The target was a putative two-component transcriptional regulator from Collimonas.

Target sequence: MKNILVVDDNPLNSNLARIILTRAGYTVHVFAGASEALRYLEKNTVDVVLTDVGMRDINGKEFCRLVKEGSHMVVPRMVAYTAFAMEEELLSIRAAGFDAVVIKPATRVQILAAVDPAS

Starting nanobody sequence: EVQLVESGGGLVQPGGSLTLSCAASGFSFSLSIMAWYRQAPGKKRELVAGINPDGSTKYMDSVKGRFTISRDNAKNSVYLQMNSLRAEDTAVYYCAARSLLVLSNFYWGQGTLVTVSS

Predicted starting complex, target first:
Amino acid sequence: MKNILVVDDNPLNSNLARIILTRAGYTVHVFAGASEALRYLEKNTVDVVLTDVGMRDINGKEFCRLVKEGSHMVVPRMVAYTAFAMEEELLSIRAAGFDAVVIKPATRVQILAAVDPAS
Amino acid sequence: EVQLVESGGGLVQPGGSLTLSCAASGFSFSLSIMAWYRQAPGKKRELVAGINPDGSTKYMDSVKGRFTISRDNAKNSVYLQMNSLRAEDTAVYYCAARSLLVLSNFYWGQGTLVTVSS
């Protein structure tokens, strides 16, 4: 059973993701900000992180970098959840260490494919 | 095998129109950003237009109002309608794709030449 960390300061976005992912059989942990999520990751591992890029306390690109630098064993799959994605922004998201992107507003299919791709 | 095959390029007079097509295979087209780039002789390749899976679009400033990008997910195809063509639009046009599922996956077509000359 895979554990997913959802980080989004908008409760509508995080609750939607929680419902979709929980119904698909994932264990979901939700935080409103990157600082709280980082404290959780100090003591816990997750398989996938789905995070808003535009968070206020630590933006999602910096959060991704900190998660990947701080992982002791297995680096989680990093999925960006963003309202905007042209190639220049996608390159910046990739450079921050993200593996995938979900563009808002997202469908169930898009969220599920991003967290568990047929790779 | 990933393939992006462009067609529709050619010679056209200023003020004319062309439609470029790109047929895609070998990847999740509906979960990819599709784009057209162009490269004029002696210049860097530049983004012309992009289209997200939901159909939302972005254009470089110099082509806004003249070019229209569109996609047909059922046919795995992306199009560029080019109207009111100018000499500065002369370039090799490339279809490109960026996977949203594996961000390191970026694909180029071989290009199709558009020449705008009187």

All structures and binding outcomes described here were computed, and none was measured.

## Candidate 1: L101I

Following L101I, the complex was predicted to be more stable, and this candidate became the working design. Both leucine and isoleucine at this CDR3 position lay against the target's helical A113 and A114 and hydrogen bonded through their backbone to its R77. Isoleucine may have fitted that small nonpolar surface better, but the unchanged contacts did not explain the gain.

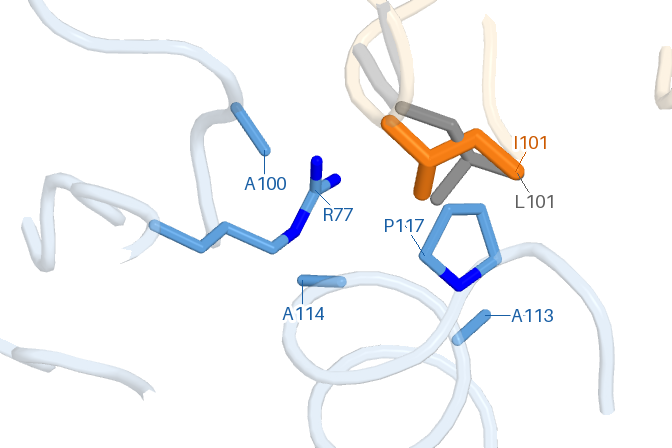
L101I, with the old side chain in gray, the new one in orange, and target residues R77, A100, A113, A114 and P117 in blue. Only one of the repeated predictions is pictured each time, with dashes for its possible hydrogen bonds; the discussion ignores those that don't recur across predictions.

## Candidate 2: S104I

S104I was predicted to be highly detrimental to binding and was dropped. The CDR3 serine had only grazed the target's R94, yet with isoleucine the binder could not be placed reliably. So slight a contact did not account for the loss, though a bulky, branched residue may have disturbed the loop.

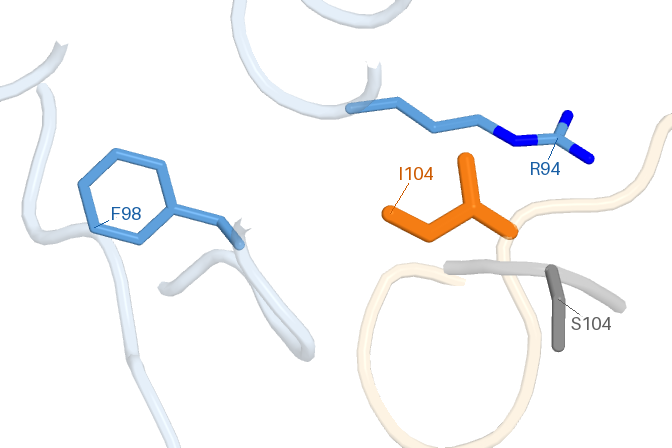
S104I beside target residues R94 and F98.

## Candidate 3: L100T

The binder bearing L100T was expected to engage the target far less tightly than the working design, so leucine stayed. This CDR3 residue had rested on the target's L90, V101 and I103 and formed a backbone-to-backbone hydrogen bond with V101. The variant gave no dependable complex, probably because threonine was too short and polar to cover that hydrophobic patch.

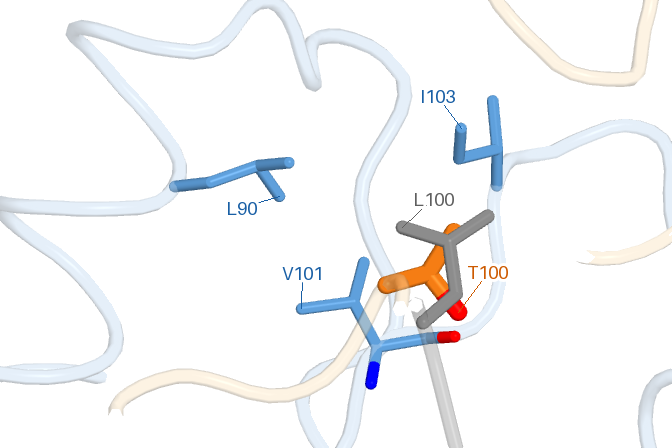
L100T laid onto the earlier design's pose, with target residues L90, V101 and I103.

## Candidate 4: V102I

Following V102I, the modelled complex was about equally stable, and valine was retained. Either side chain at this CDR3 position merely brushed the target's D99, so the extra carbon apparently found little surface to bury.

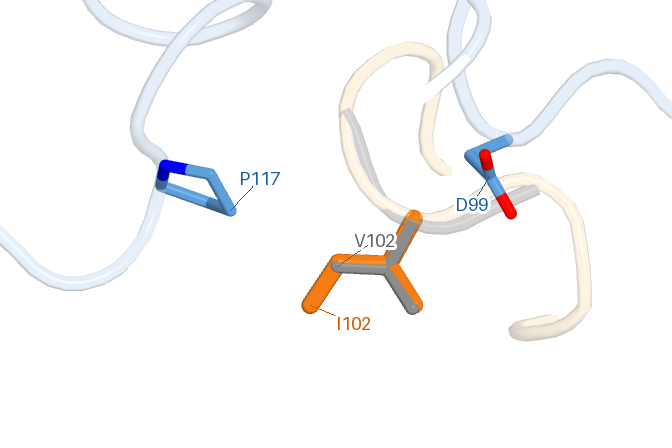
V102I near target residues D99 and P117.

## Candidate 5: D54N+K58R

Applied together in CDR2, D54N+K58R were predicted to benefit binding, and both were carried forward. D54 had lacked a steady partner, whereas N54 hydrogen bonded to the backbone of the target's K104. K58 had leaned on the target's M86, while R58 also reached F84 and formed salt bridges with E88 and E89. Elsewhere, binder L31 gained contact with target A113, and binder I33 with target I103. This comparison alone could not divide the credit between the replacements.

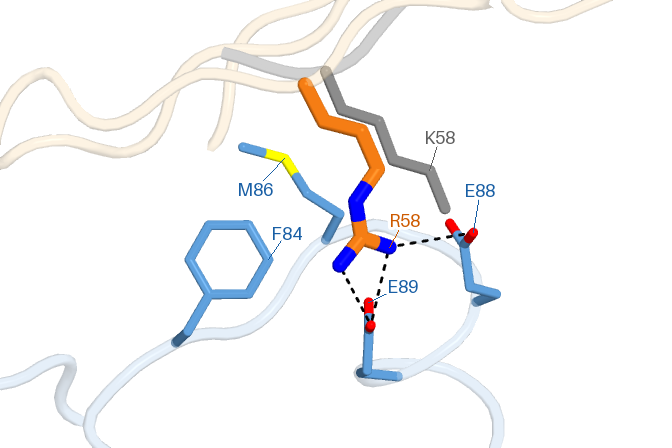
K58R with target residues F84, M86, E88 and E89.

## Candidate 6: R98N

With R98N, the binder was predicted to hold the target less tightly, and arginine was kept. Asparagine preserved this CDR3 position's contact with the target's L90 but gave up the salt bridge to E87, and binder I33 and L100 lost touch with L90. Neither relief from the like charge of target R94 nor new contacts from binder Y37 and L47 to E87 appeared to compensate.

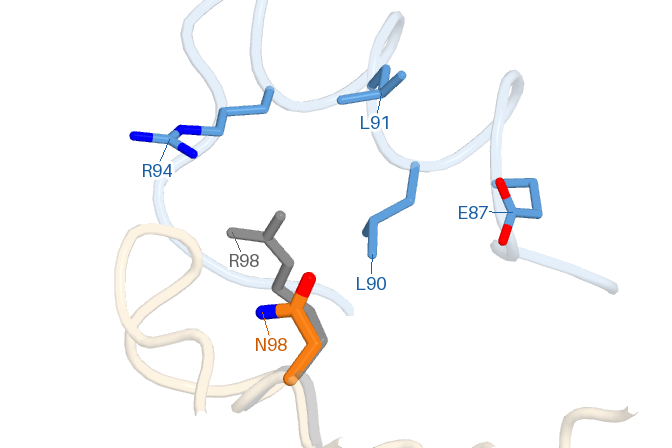
R98N among target residues E87, L90, L91 and R94.

## Candidate 7: L103T

After L103T, the computed complex was far less stable, and the replacement was rejected. In CDR3, leucine had nestled against the target's R94, D99, A100 and V101, with a hydrogen bond joining its backbone to that of D99. No convincing arrangement emerged for threonine, which suggested that the site needed leucine's nonpolar reach and shape.

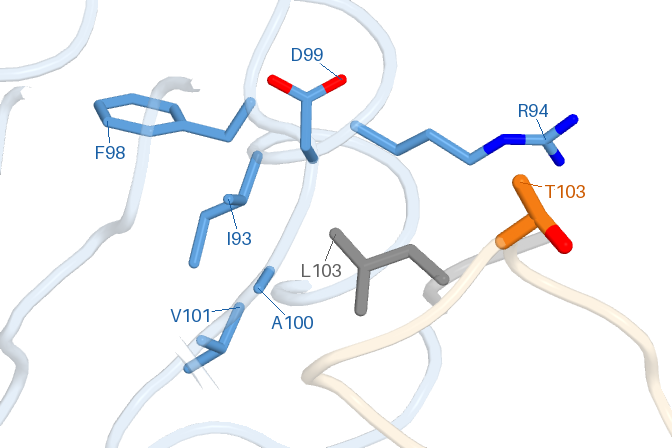
L103T superimposed on the earlier design's pose, with target residues including R94, D99, A100 and V101.

## Candidate 8: S30G

S30G was predicted to be neutral for binding and was not adopted. Serine and glycine alike only skimmed the target's Q110, so this CDR1 hydroxyl seemed to contribute little.

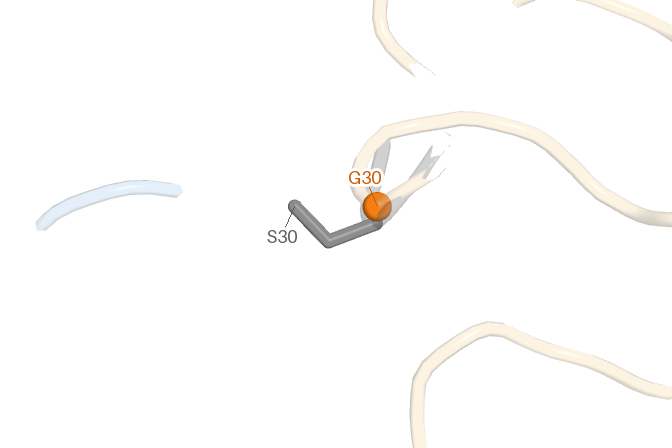
S30G, with no target residue close enough to be drawn.

## Candidate 9: I101G

The binder carrying I101G was expected to engage far less tightly than the working design, which kept isoleucine. That CDR3 residue had covered the target's A113 and A114 while its backbone bonded to R77. With glycine, the binding geometry became uncertain. Removing the side chain plausibly cost both hydrophobic contact and loop rigidity, which leucine or isoleucine could supply.

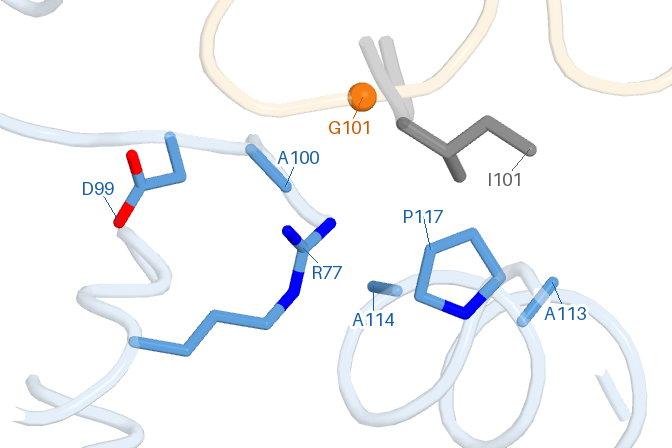
I101G laid onto the earlier design's pose, with target residues including R77, A113, A114 and P117.

## Candidate 10: R58K

Following R58K, predicted stability was about the same, and arginine remained in CDR2. Lysine still met the target's M86 but lacked the contact with F84 and the salt bridges to E88 and E89. Those interactions therefore seemed dispensable here, pointing to D54N as the likelier source of the gain in candidate 5.

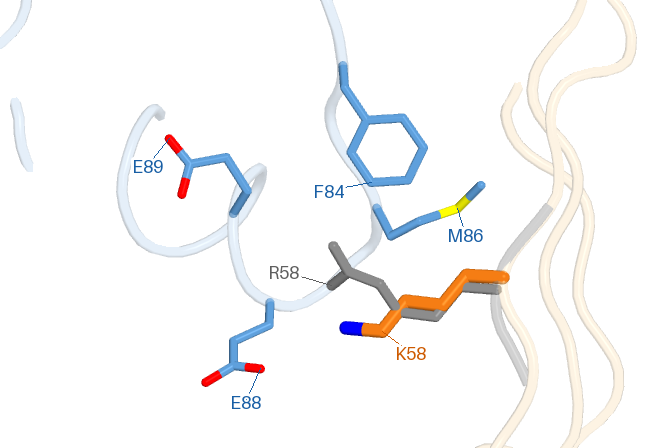
R58K beside target residues F84, M86, E88 and E89.

## Candidate 11: L103W

L103W was predicted to harm binding severely and was set aside. Tryptophan kept leucine's contacts with the target's R94, D99 and V101, exchanged A100 for L90, and hydrogen bonded to the backbone of F98 and D99. However, the backbone-to-backbone bond with D99 disappeared, and binder R98 and L100 both left target L90. The large ring may have crowded its CDR3 neighbours, at a cost that a new bond from the binder's S30 backbone to target Q110 did not repay.

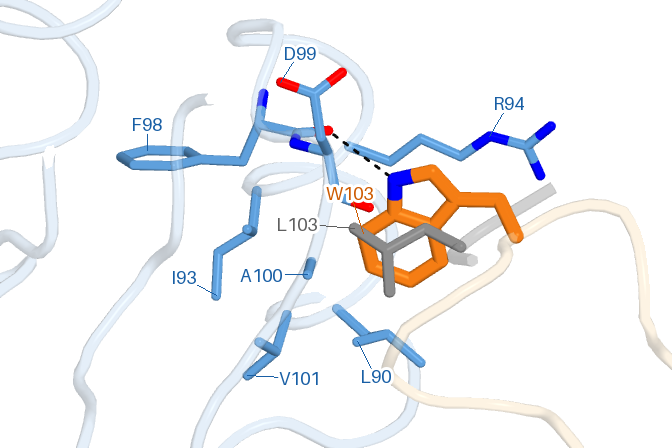
L103W among target residues including L90, R94, F98, D99 and V101.

## Candidate 12: L100Q+L103K

Bearing L100Q+L103K, the binder was predicted to grip far less tightly, and neither replacement was kept. The two CDR3 leucines had together spanned the target's L90, R94, D99 to V101, and I103, and without them no reliable complex was found. Burying polar groups there was probably costly, and target R94 may have repelled the lysine, but the individual effects could not be separated.

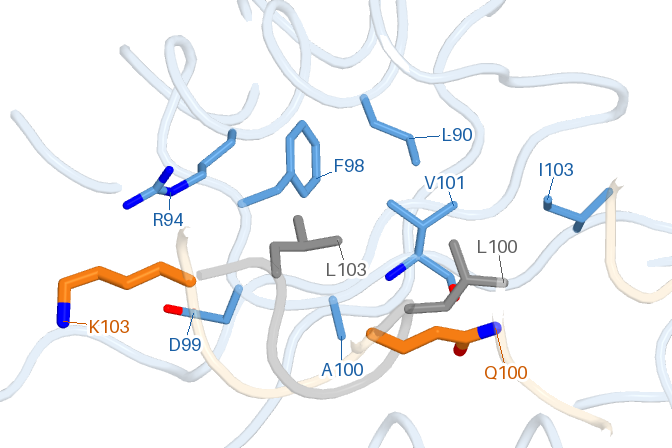
L100Q+L103K laid onto the earlier design's pose, with target residues including L90, R94, D99, V101 and I103.

## Candidate 13: S56G

Following S56G, the modelled complex was more stable, and this became the working design. The CDR2 serine had pressed on the target's F84, whereas glycine only brushed M86. Nearby, binder N54 traded its bond to the backbone of target K104 for hydrogen bonds to Q110 and the backbone of I103 and P105, while binder I33 lost contact with target I103. Glycine's flexibility may have let the loop position N54 more favorably.

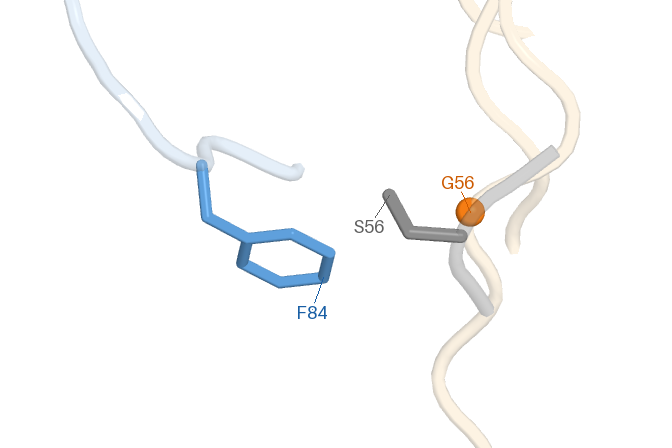
S56G next to target residue F84.

## Candidate 14: G50L

Applied to this binder, G50L was predicted to be strongly detrimental and was discarded. Leucine settled against the target's M86, which the CDR2 glycine had scarcely reached. However, binder I33 and N52 both lost M86, and I33 exchanged target L90 for I103. The added bulk seemed to displace neighbours that had already fitted well.

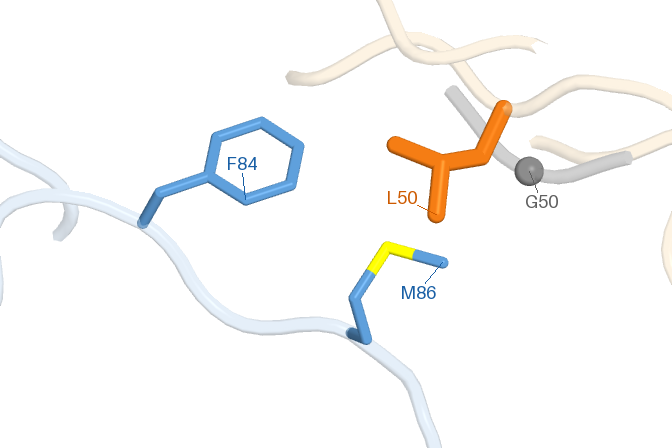
G50L with target residues F84 and M86.

## Candidate 15: L103N

The L103N binder was expected to engage far less tightly than the working design, and leucine was retained. Of leucine's contacts with the target's R94 and F98 to V101, asparagine kept only R94, and the backbone bond to D99 vanished. Binder R98 also lost its salt bridge to target E87, and binder I33 left target L90. New hydrogen bonds from binder Y37 and S99 to target E87 and R94, respectively, apparently could not replace a well-fitted hydrophobic anchor.

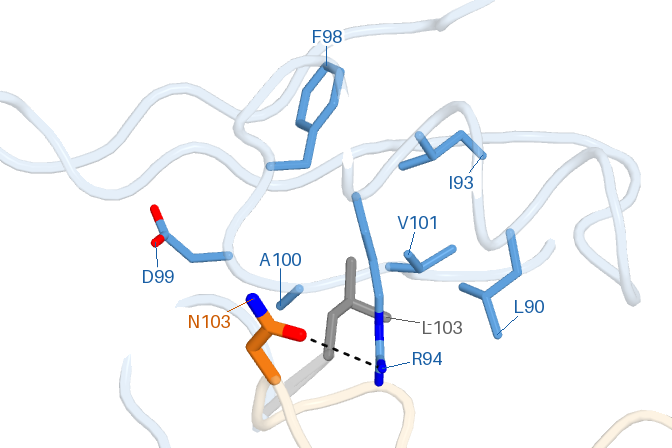
L103N among target residues including R94, F98, D99, A100 and V101.

## Candidate 16: R98E

After R98E, the predicted complex was far less stable, so arginine stayed. Glutamate still touched the target's L90, but the salt bridge to E87 was gone. Binder F106 lost E87 as binder L47 gained it, and binder N52 lost target M86. Although an acid might have suited the target's nearby R94, the result suggested that complementing E87 mattered more, as had the outcome with asparagine.

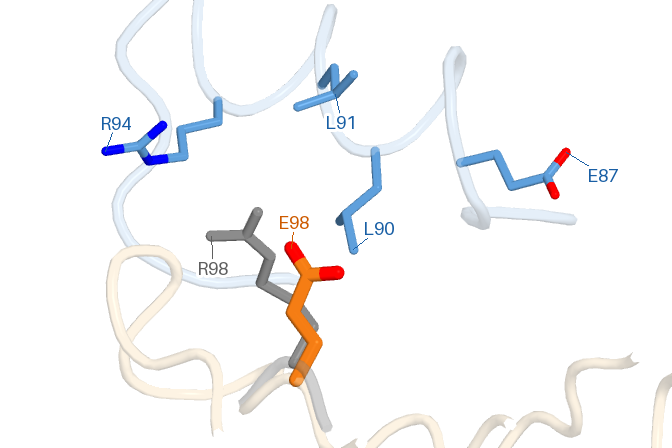
R98E with target residues E87, L90, L91 and R94.

## Candidate 17: R58I

R58I was predicted to be very damaging to binding and was not taken forward. Arginine had lain across the target's F84 and M86 and paired with E89, whereas isoleucine reached only M86. Binder N54 also lost its bonds to target I103 and Q110, and binder I33 left M86. Since lysine had earlier been tolerated without a salt bridge, the penalty may have reflected lost length, flexibility or positive charge.

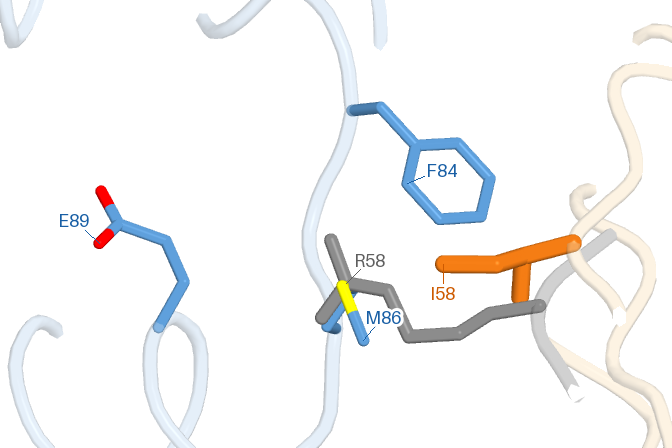
R58I beside target residues F84, M86 and E89.

## Candidate 18: L103G+S104T

With L103G+S104T, the binder was expected to hold far less tightly, and both replacements were dropped. In CDR3, L103 had covered the target's R94 and F98 to V101, while S104 only grazed R94. The variant had no trustworthy placement. Losing leucine was a plausible cause, but position 104 had also proved sensitive, so neither change could be singled out.

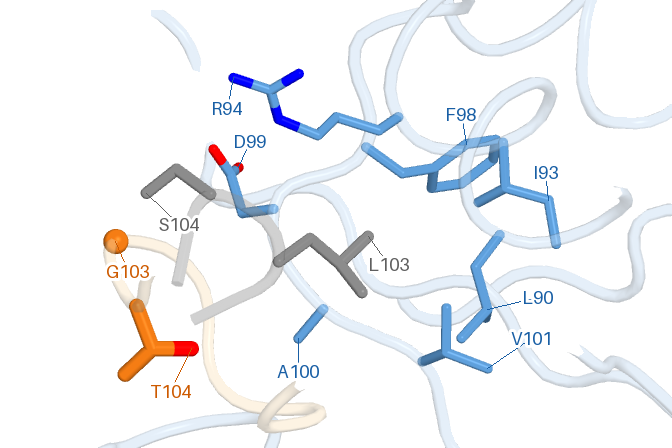
L103G+S104T laid onto the earlier design's pose, with target residues including R94, F98, D99 and V101.

## Candidate 19: R58V

Following R58V, the computed complex was far less stable, and the working design stood. Valine kept contact with the target's M86 but gave up F84 and the salt bridge to E89. As with isoleucine, a short, uncharged, beta-branched residue seemed a poor substitute for a long basic one beside these acidic residues.

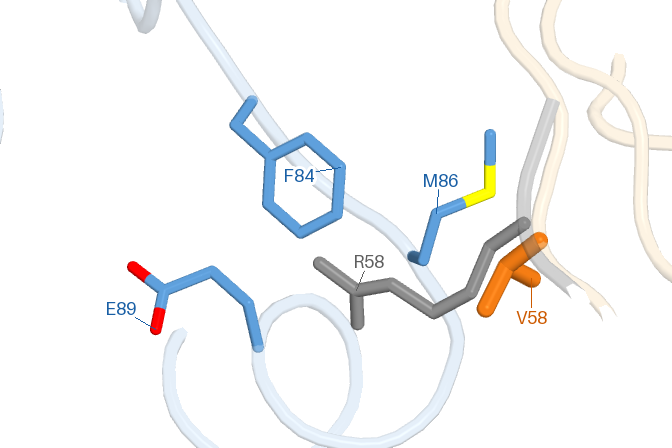
R58V near target residues F84, M86 and E89.

## The resulting design

The best design overall was candidate 13, which carried D54N+S56G+K58R+L101I and was predicted to bind far better than the starting nanobody, with a confidently modelled interface.

Final sequence: EVQLVESGGGLVQPGGSLTLSCAASGFSFSLSIMAWYRQAPGKKRELVAGINPNGGTRYMDSVKGRFTISRDNAKNSVYLQMNSLRAEDTAVYYCAARSLIVLSNFYWGQGTLVTVSS

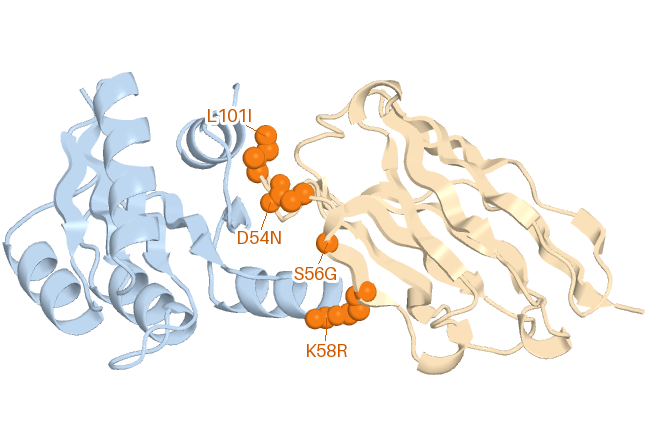
The whole final complex, with the target in pale blue, the binder in pale orange and the side chains that differ from the start as orange spheres.

The predictions favored a CDR3 that combined fitted aliphatic side chains with backbone hydrogen bonds. Binder L100 covered the target's L90, V101 and I103, binder I101 lay on its A113, A114 and P117, and binder L103 sat against its R94 and F98 to V101. Arginine was preferred at binder position 98, opposite target E87. In CDR2, the predictions favored asparagine at 54 for hydrogen bonding, glycine at 50 and 56, and a long basic residue at 58 beside the target's F84, M86 and E89.

They disfavored small or polar residues at the binder's three aliphatic anchors, tryptophan at 103, added bulk at 50 or 104, loss of the positive charge at 98, and beta-branched hydrophobic residues at 58. Modest changes at binder positions 30 and 102 made little predicted difference.